# Substitutions in a minibinder against a bacterial thioredoxin-like protein

The binder covered a surface of a bacterial thioredoxin-like fold domain-containing protein where two loops each adjoin a helix. One stretch carries a cysteine and several charged residues, and the other is rich in methionine and other nonpolar side chains.

Target: MKIQVLGTGCAKCEKLAEHAHQAVERAGLTDAAVEKVKDLKEIMAFGVMKTPALAVDGEVKISGRVPEVEEIVDILKGIRQA

Starting binder: SRRQLRRIIKLIEAIIEAPRILPELRIELREARRNGGSSSGRARVRQKERDIIIMRRLLPNIIEQLIEDIEAALQ

The predicted pose of the binder on its target:
């Protein structure tokens, strides 16, 4: 499971990365990796028009805001159960 | 702080890069339209059209982020 944090390095982008790391730890997902995607062309390829954004295995789940850690945990658990 | 300044610099770099990307996308769109008789060719045209729309929307968002980060640094 790859979790992509899409952003050009803004303060909100770094906060999303922190929350994503915390969510992975809280959910106990030892096989999950959090990656930062900072290249503008790569970010556009995800189809997002607002950063920061959160994607899981290439599918955008949230864009244009920084969710609380618990919200990310719920998203990740929902994917794992599918 | 130095972290705030580094973040601001990264956002400025992205803003400078965006206008350089848009002319490339427009060229690619024109080329795709010349070759777009097949279903895969039409899909490529649609993808290039979406890429331009995305860039035009993403750039103002990045500028807004820059303003917010500058305001935070000045508090």
């Amino acid at each position: 499971m790859k979790i992509q944090v899409l952003g050009t390095g803004c303060a909100k982008c770094e906060k999303l990365a922190e929350h994503a790391h915390q969510a992975v730890e809280r959910a106990g997902l030892t096989d999950a990796a959090v990656e930062k995607v900072k290249d503008l062309k790569e970010i556009m390829a995800f189809g997002v028009m607002k950063t920061p954004a959160l994607a899981v295995d290439g599918e955008v789940k949230i864009s244009g805001r920084v969710p609380e850690v618990e919200e990310i945990v719920d998203i990740l658990k929902g994917i794992r159960q599918a | 702080s130095r972290r705030q300044l580094r973040r601001i610099i990264k956002l400025i770099e992205a803003i400078i890069e965006a206008p350089r990307i848009l002319p490339e996308l427009r060229i690619e769109l024109r080329e795709a339209r010349r070759n777009g008789g097949s279903s895969s060719g039409r899909a490529r045209v649609r993808q290039k059209e979406r890429d331009i729309i995305i860039m035009r929307r993403l750039l103002p968002n990045i500028i807004e982020q820059l303003i917010e980060d500058i305001e935070a640094a000045l508090q």

The two target stretches ran from T8 to E14 and from L40 to T51, and both helices of the 75-residue binder lay against them. All structures and outcomes here were computed, with no binding measured.

## 1. R7→H, D51→N, I63→R

The mutant carrying R7→H, D51→N and I63→R ranked far higher than the start. In helix 1, H7 kept the arginine's contact with target A11 and added C10. In helix 2, N51 settled against target M44, which the aspartate had only grazed, and a neutral amide may suit that nonpolar neighbour better. Position 63 made no lasting contact. No single substitution could be credited, and all three entered the running best.

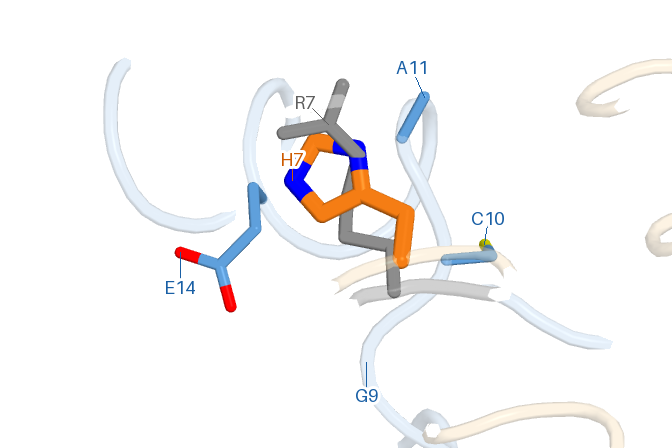
R7→H near target G9, C10, A11 and E14, with the old side chain gray, the new one orange and target residues blue. Only one of the repeated predictions is pictured each time, with dashes for its possible hydrogen bonds; a bond that most other predictions lack is treated as absent in the text.

## 2. R3→H, L25→K, Q65→I

Together, R3→H, L25→K and Q65→I were predicted to weaken binding greatly. No reliable pose emerged, so only the former contacts could be read. Binder L25 had rested on target M44, an unpromising place for a charge. Q65 had touched target C10 and hydrogen-bonded to T51, while R3 had no stable partner. The mutant was discarded.

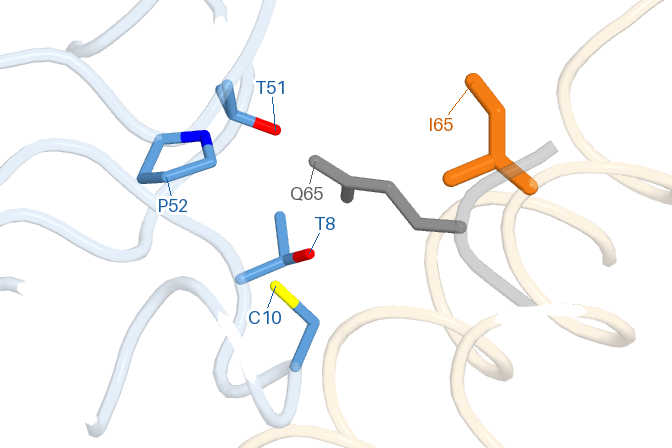
Q65→I, overlaid on the earlier pose, with target T8, C10, T51 and P52.

## 3. P19→L, S39→R, E71→R

With P19→L, S39→R and E71→R, the design was superior by the score. None of these positions held a contact with the target before or after, so direct contacts did not explain the gain. Removing a proline may have steadied helix 1. Elsewhere, binder L58 gained target V48 and lost L40. This mutant became the running best.

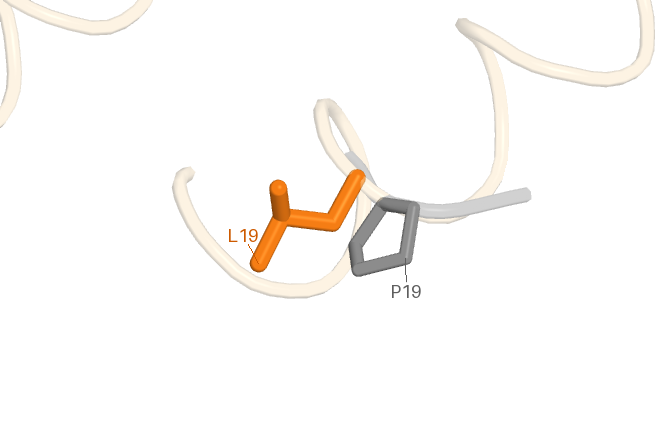
P19→L, with no target residue close enough to be drawn.

## 4. A18→L, R57→E, L58→I

Combining A18→L, R57→E and L58→I gave a mutant that ranked far lower. L18 reached target L40 more fully than alanine had, and E57 still lay on target M49. However, binder L58 had touched target I43, V48 and M49, whereas I58 kept only M49. Branching nearer the backbone may have fitted this nonpolar patch poorly. None of the three was kept.

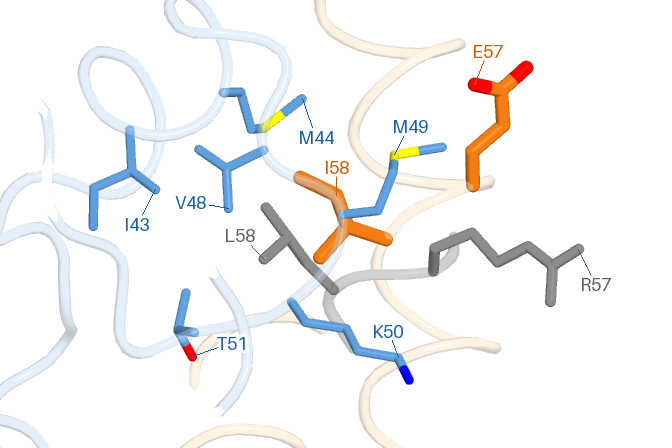
L58→I and R57→E beside target I43, M44 and V48 to T51.

## 5. R3→L, I21→W, L25→W

The substitutions R3→L, I21→W and L25→W were predicted to weaken binding sharply. In the running best, R3 had formed salt bridges with target E14 and E18, which leucine could not replace. The tryptophans kept their predecessors' partners, target L40 and K41 for W21 and M44 for W25, but binder E24 lost its salt bridge with K41. Lost charge pairing and added bulk were both plausible causes, and the set was dropped.

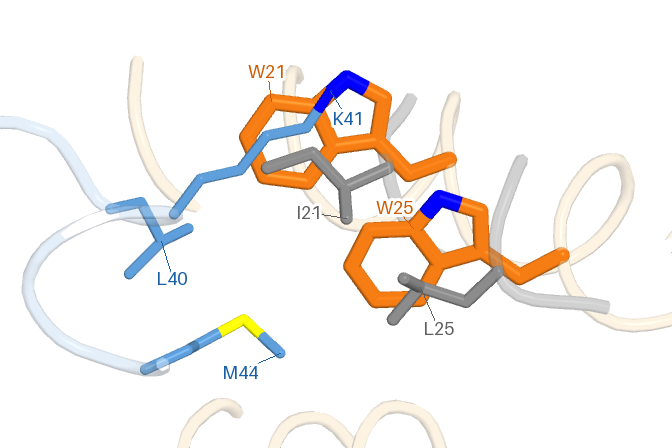
I21→W and L25→W with target L40, K41 and M44.

## 6. K10→L, L11→M, L58→N

The mutant with K10→L, L11→M and L58→N was far inferior by the score. It could not be placed on the target with confidence. Binder K10 and L11 had covered target G9 and C10, and L58 had occupied the nonpolar patch around V48, where a short, polar asparagine would probably fit badly. The running best stood.

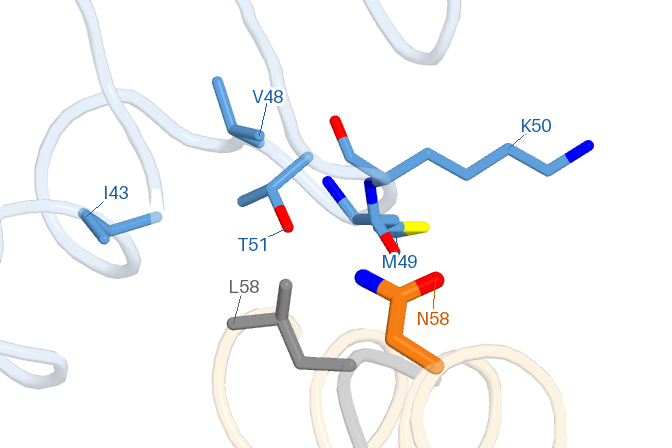
L58→N, superimposed on the earlier pose, with target I43 and V48 to T51.

## 7. K10→R, L58→I, E68→K

Introducing K10→R, L58→I and E68→K lowered the ranking greatly. R10 gained a salt bridge with target E14 but came near the like charge of K38. I58 exchanged target I43 and V48 for L40, keeping M49. At binder position 68, a salt bridge with target K12 gave way to two neighbouring positive charges, presumably a repulsive pairing. The substitutions were not retained.

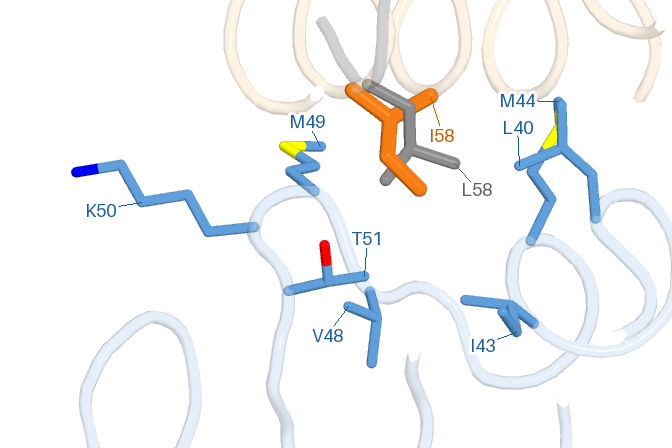
L58→I among target L40, I43, M44 and V48 to T51.

## 8. L58→W, E68→D

The pair L58→W and E68→D ranked far lower. With no dependable pose, the cause remained uncertain. Tryptophan may have been too large for the leucine's place against target I43, V48 and M49, and aspartate, though still acidic, may have been too short to reach target K12. Both were set aside.

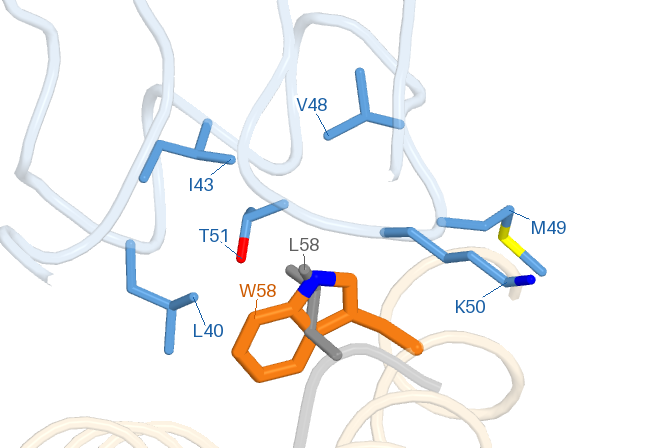
L58→W with target L40, I43 and V48 to T51.

## 9. I21→A, I54→L

Weaker binding was predicted for I21→A with I54→L. Binder I21 had lain across target L40 and K41, but alanine only brushed K41. L54 preserved the contacts with target M44, G47 and M49. The smaller nonpolar surface at position 21 was thus the more evident loss, although it was not tested alone. Neither change was kept.

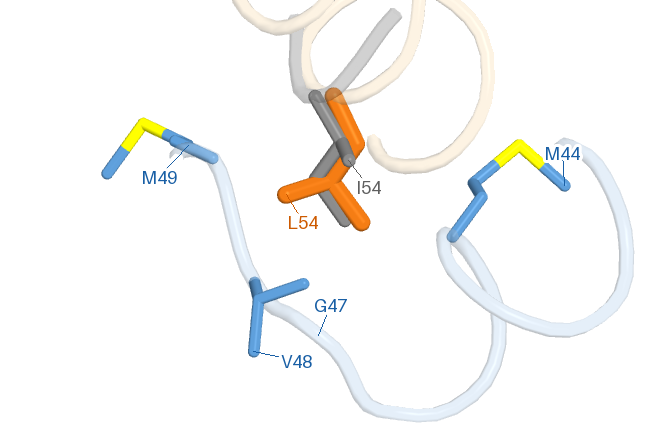
I54→L against target M44, G47, V48 and M49.

## 10. H7→N, Q65→L

The mutant bearing H7→N and Q65→L ranked higher. N7 kept the contact with target C10 and the hydrogen bond to E14, while releasing A11. L65 gave up the glutamine's hydrogen bonds to target T8 and T51 but stayed on C10, whose fairly nonpolar side chain may suit leucine. Binder R3 also came to rest against target E14. Both substitutions passed into the running best, their separate effects unresolved.

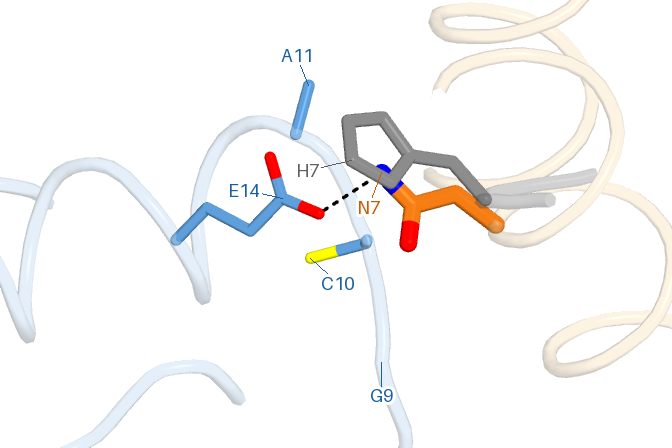
H7→N beside target G9, C10, A11 and E14.

## 11. R57→I, E68→A

By the score, R57→I with E68→A was far inferior. I57 lay on target M49 as the arginine had, whereas A68 lost the salt bridge with target K12 and found no other partner. That lost charge pair was the most visible explanation, though position 57 may have contributed. The running best was unchanged.

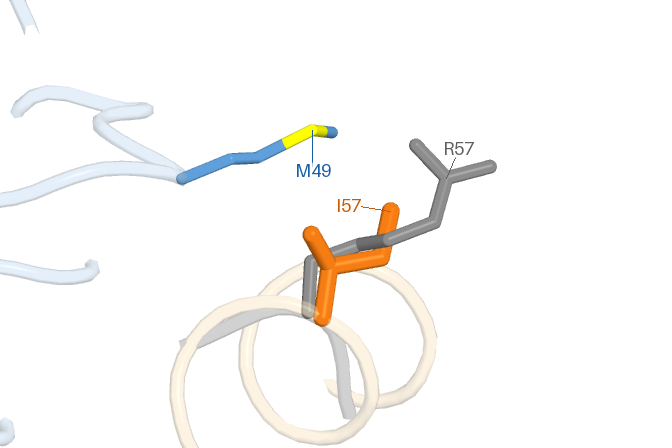
R57→I next to target M49.

## 12. N7→H, D69→M

Making N7→H and D69→M was predicted to weaken binding substantially. H7 touched target C10, A11 and E14 but lacked the asparagine's hydrogen bond to E14. M69 stayed against target A11 without the aspartate's hydrogen bond to its backbone, and binder L65 moved from target C10 to K12. Packing apparently did not compensate for the polar contacts, and the mutant was dropped.

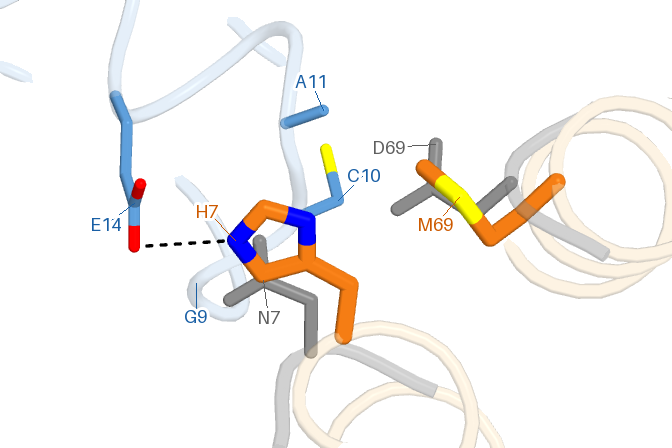
N7→H and D69→M around target G9, C10, A11 and E14.

## 13. L58→M, E68→K

A far lower rank followed L58→M and E68→K. M58 added target I43 to the leucine's remaining contact with M49, but K68 again faced the positive charge of target K12. Binder R3 and N7 also lost their polar links to target E14. The charge reversal was a likely contributor, and neither substitution was carried forward.

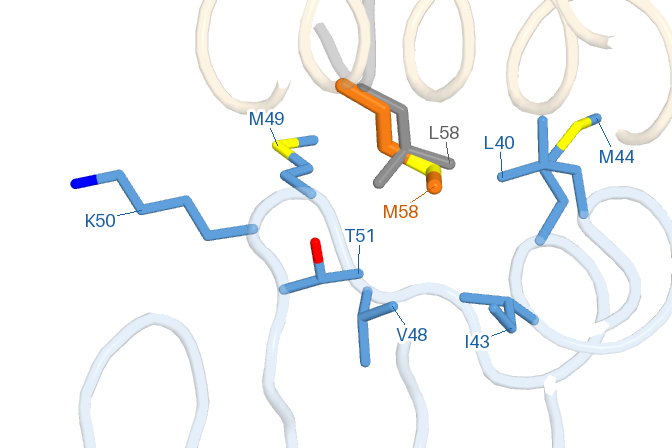
L58→M among target L40, I43, M44 and V48 to T51.

## 14. N7→S, L11→A, A14→L

The combination N7→S, L11→A and A14→L proved far inferior by the score. S7 hydrogen-bonded to the backbone of target G9 in place of the asparagine's contacts with C10 and E14. Binder A11 no longer reached target G9 or C10, while L14 touched only target T8, as alanine had. The two shorter side chains probably left this loop poorly covered. The running best was retained.

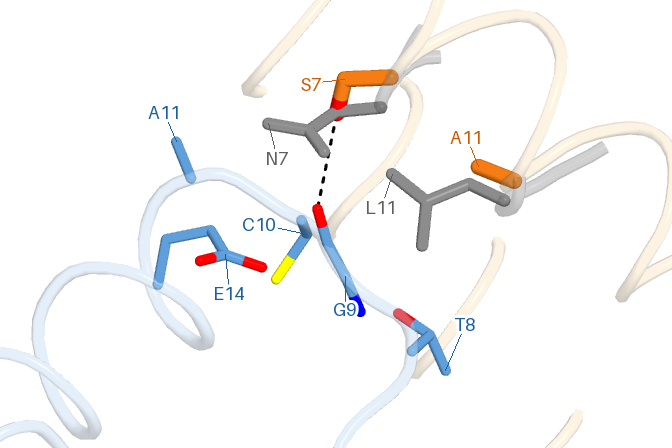
N7→S and L11→A facing target T8 to A11 and E14.

## 15. N7→H, L25→F, L65→D

With N7→H, L25→F and L65→D, the design ranked lower. H7 again lacked the hydrogen bond to target E14, and F25 took the leucine's place on target M44. D65 left target C10 for a salt bridge with K12. That new charge pair may not have offset the lost packing and hydrogen bond, and the set was discarded.

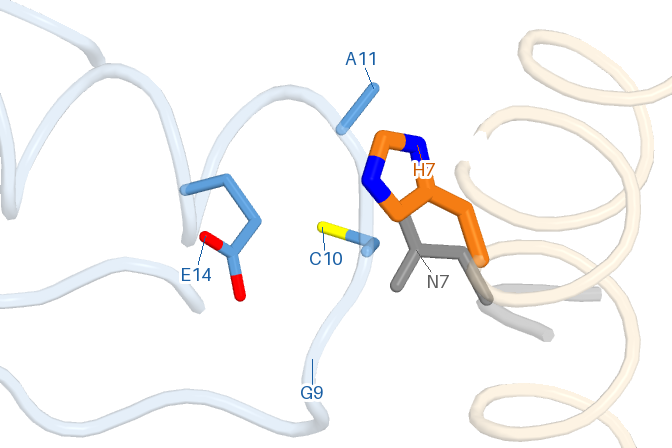
N7→H with target G9, C10, A11 and E14.

## 16. L11→A, L25→N, N61→D

Much weaker binding was predicted for L11→A, L25→N and N61→D. The complex had no trustworthy pose. The binder leucines had covered target G9, C10 and M44, and N61 had touched target K50 and hydrogen-bonded to the side chain and backbone of T51. Aspartate lacks the amide's hydrogen-bond donor, so any of the three could have mattered. None was kept.

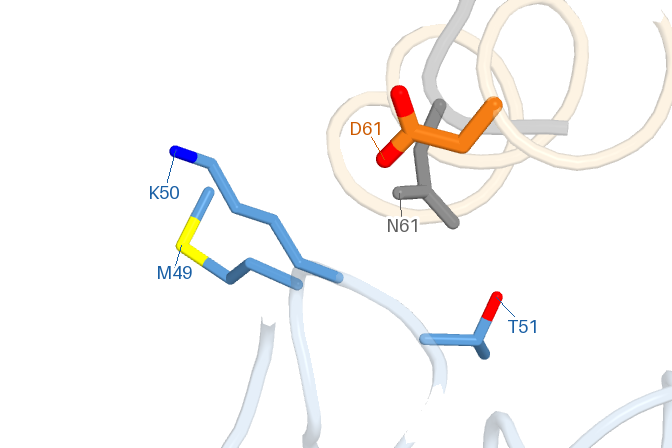
N61→D near target M49, K50 and T51.

## The final design and what the target favored

Mutant 10 was the overall best, ranking far higher than the start with a confidently predicted interface. It carried R7→N, P19→L, S39→R, D51→N, I63→R, Q65→L and E71→R.

Final binder: SRRQLRNIIKLIEAIIEALRILPELRIELREARRNGGSRSGRARVRQKERNIIIMRRLLPNIRELLIEDIRAALQ

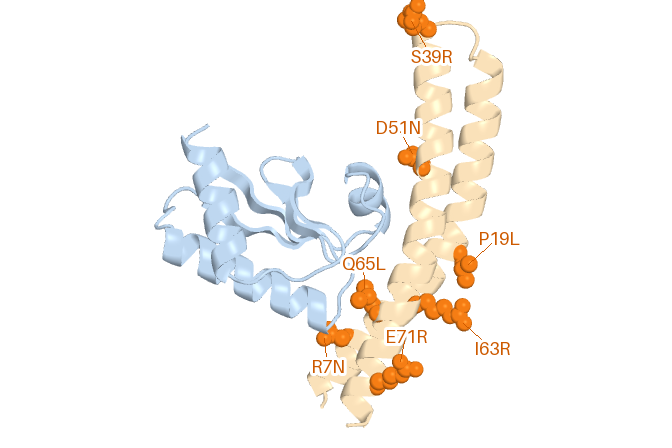
The final complex, with the target pale blue, the binder pale orange and side chains that differ from the start as orange spheres.

Because substitutions always came in groups, preferences at single positions remained inferences. The predictions favored medium-sized nonpolar side chains over both target stretches: binder L11 and L65 on target C10, and binder I21, L25, I54, M55 and L58 across target L40, M44 and M49. Every mutant that replaced L58 ranked far lower, as did every one that replaced E68, the salt-bridge partner of target K12.

The favored polar contacts also included binder R3 and N7 with target E14, binder E24 with target K41, binder N61 with target T51, and binder D69 with the backbone of target A11. The predictions argued against a positive charge facing target K12, alanine at binder positions 11 or 21, polar residues at 25 or 58, and tryptophan at 21, 25 or 58.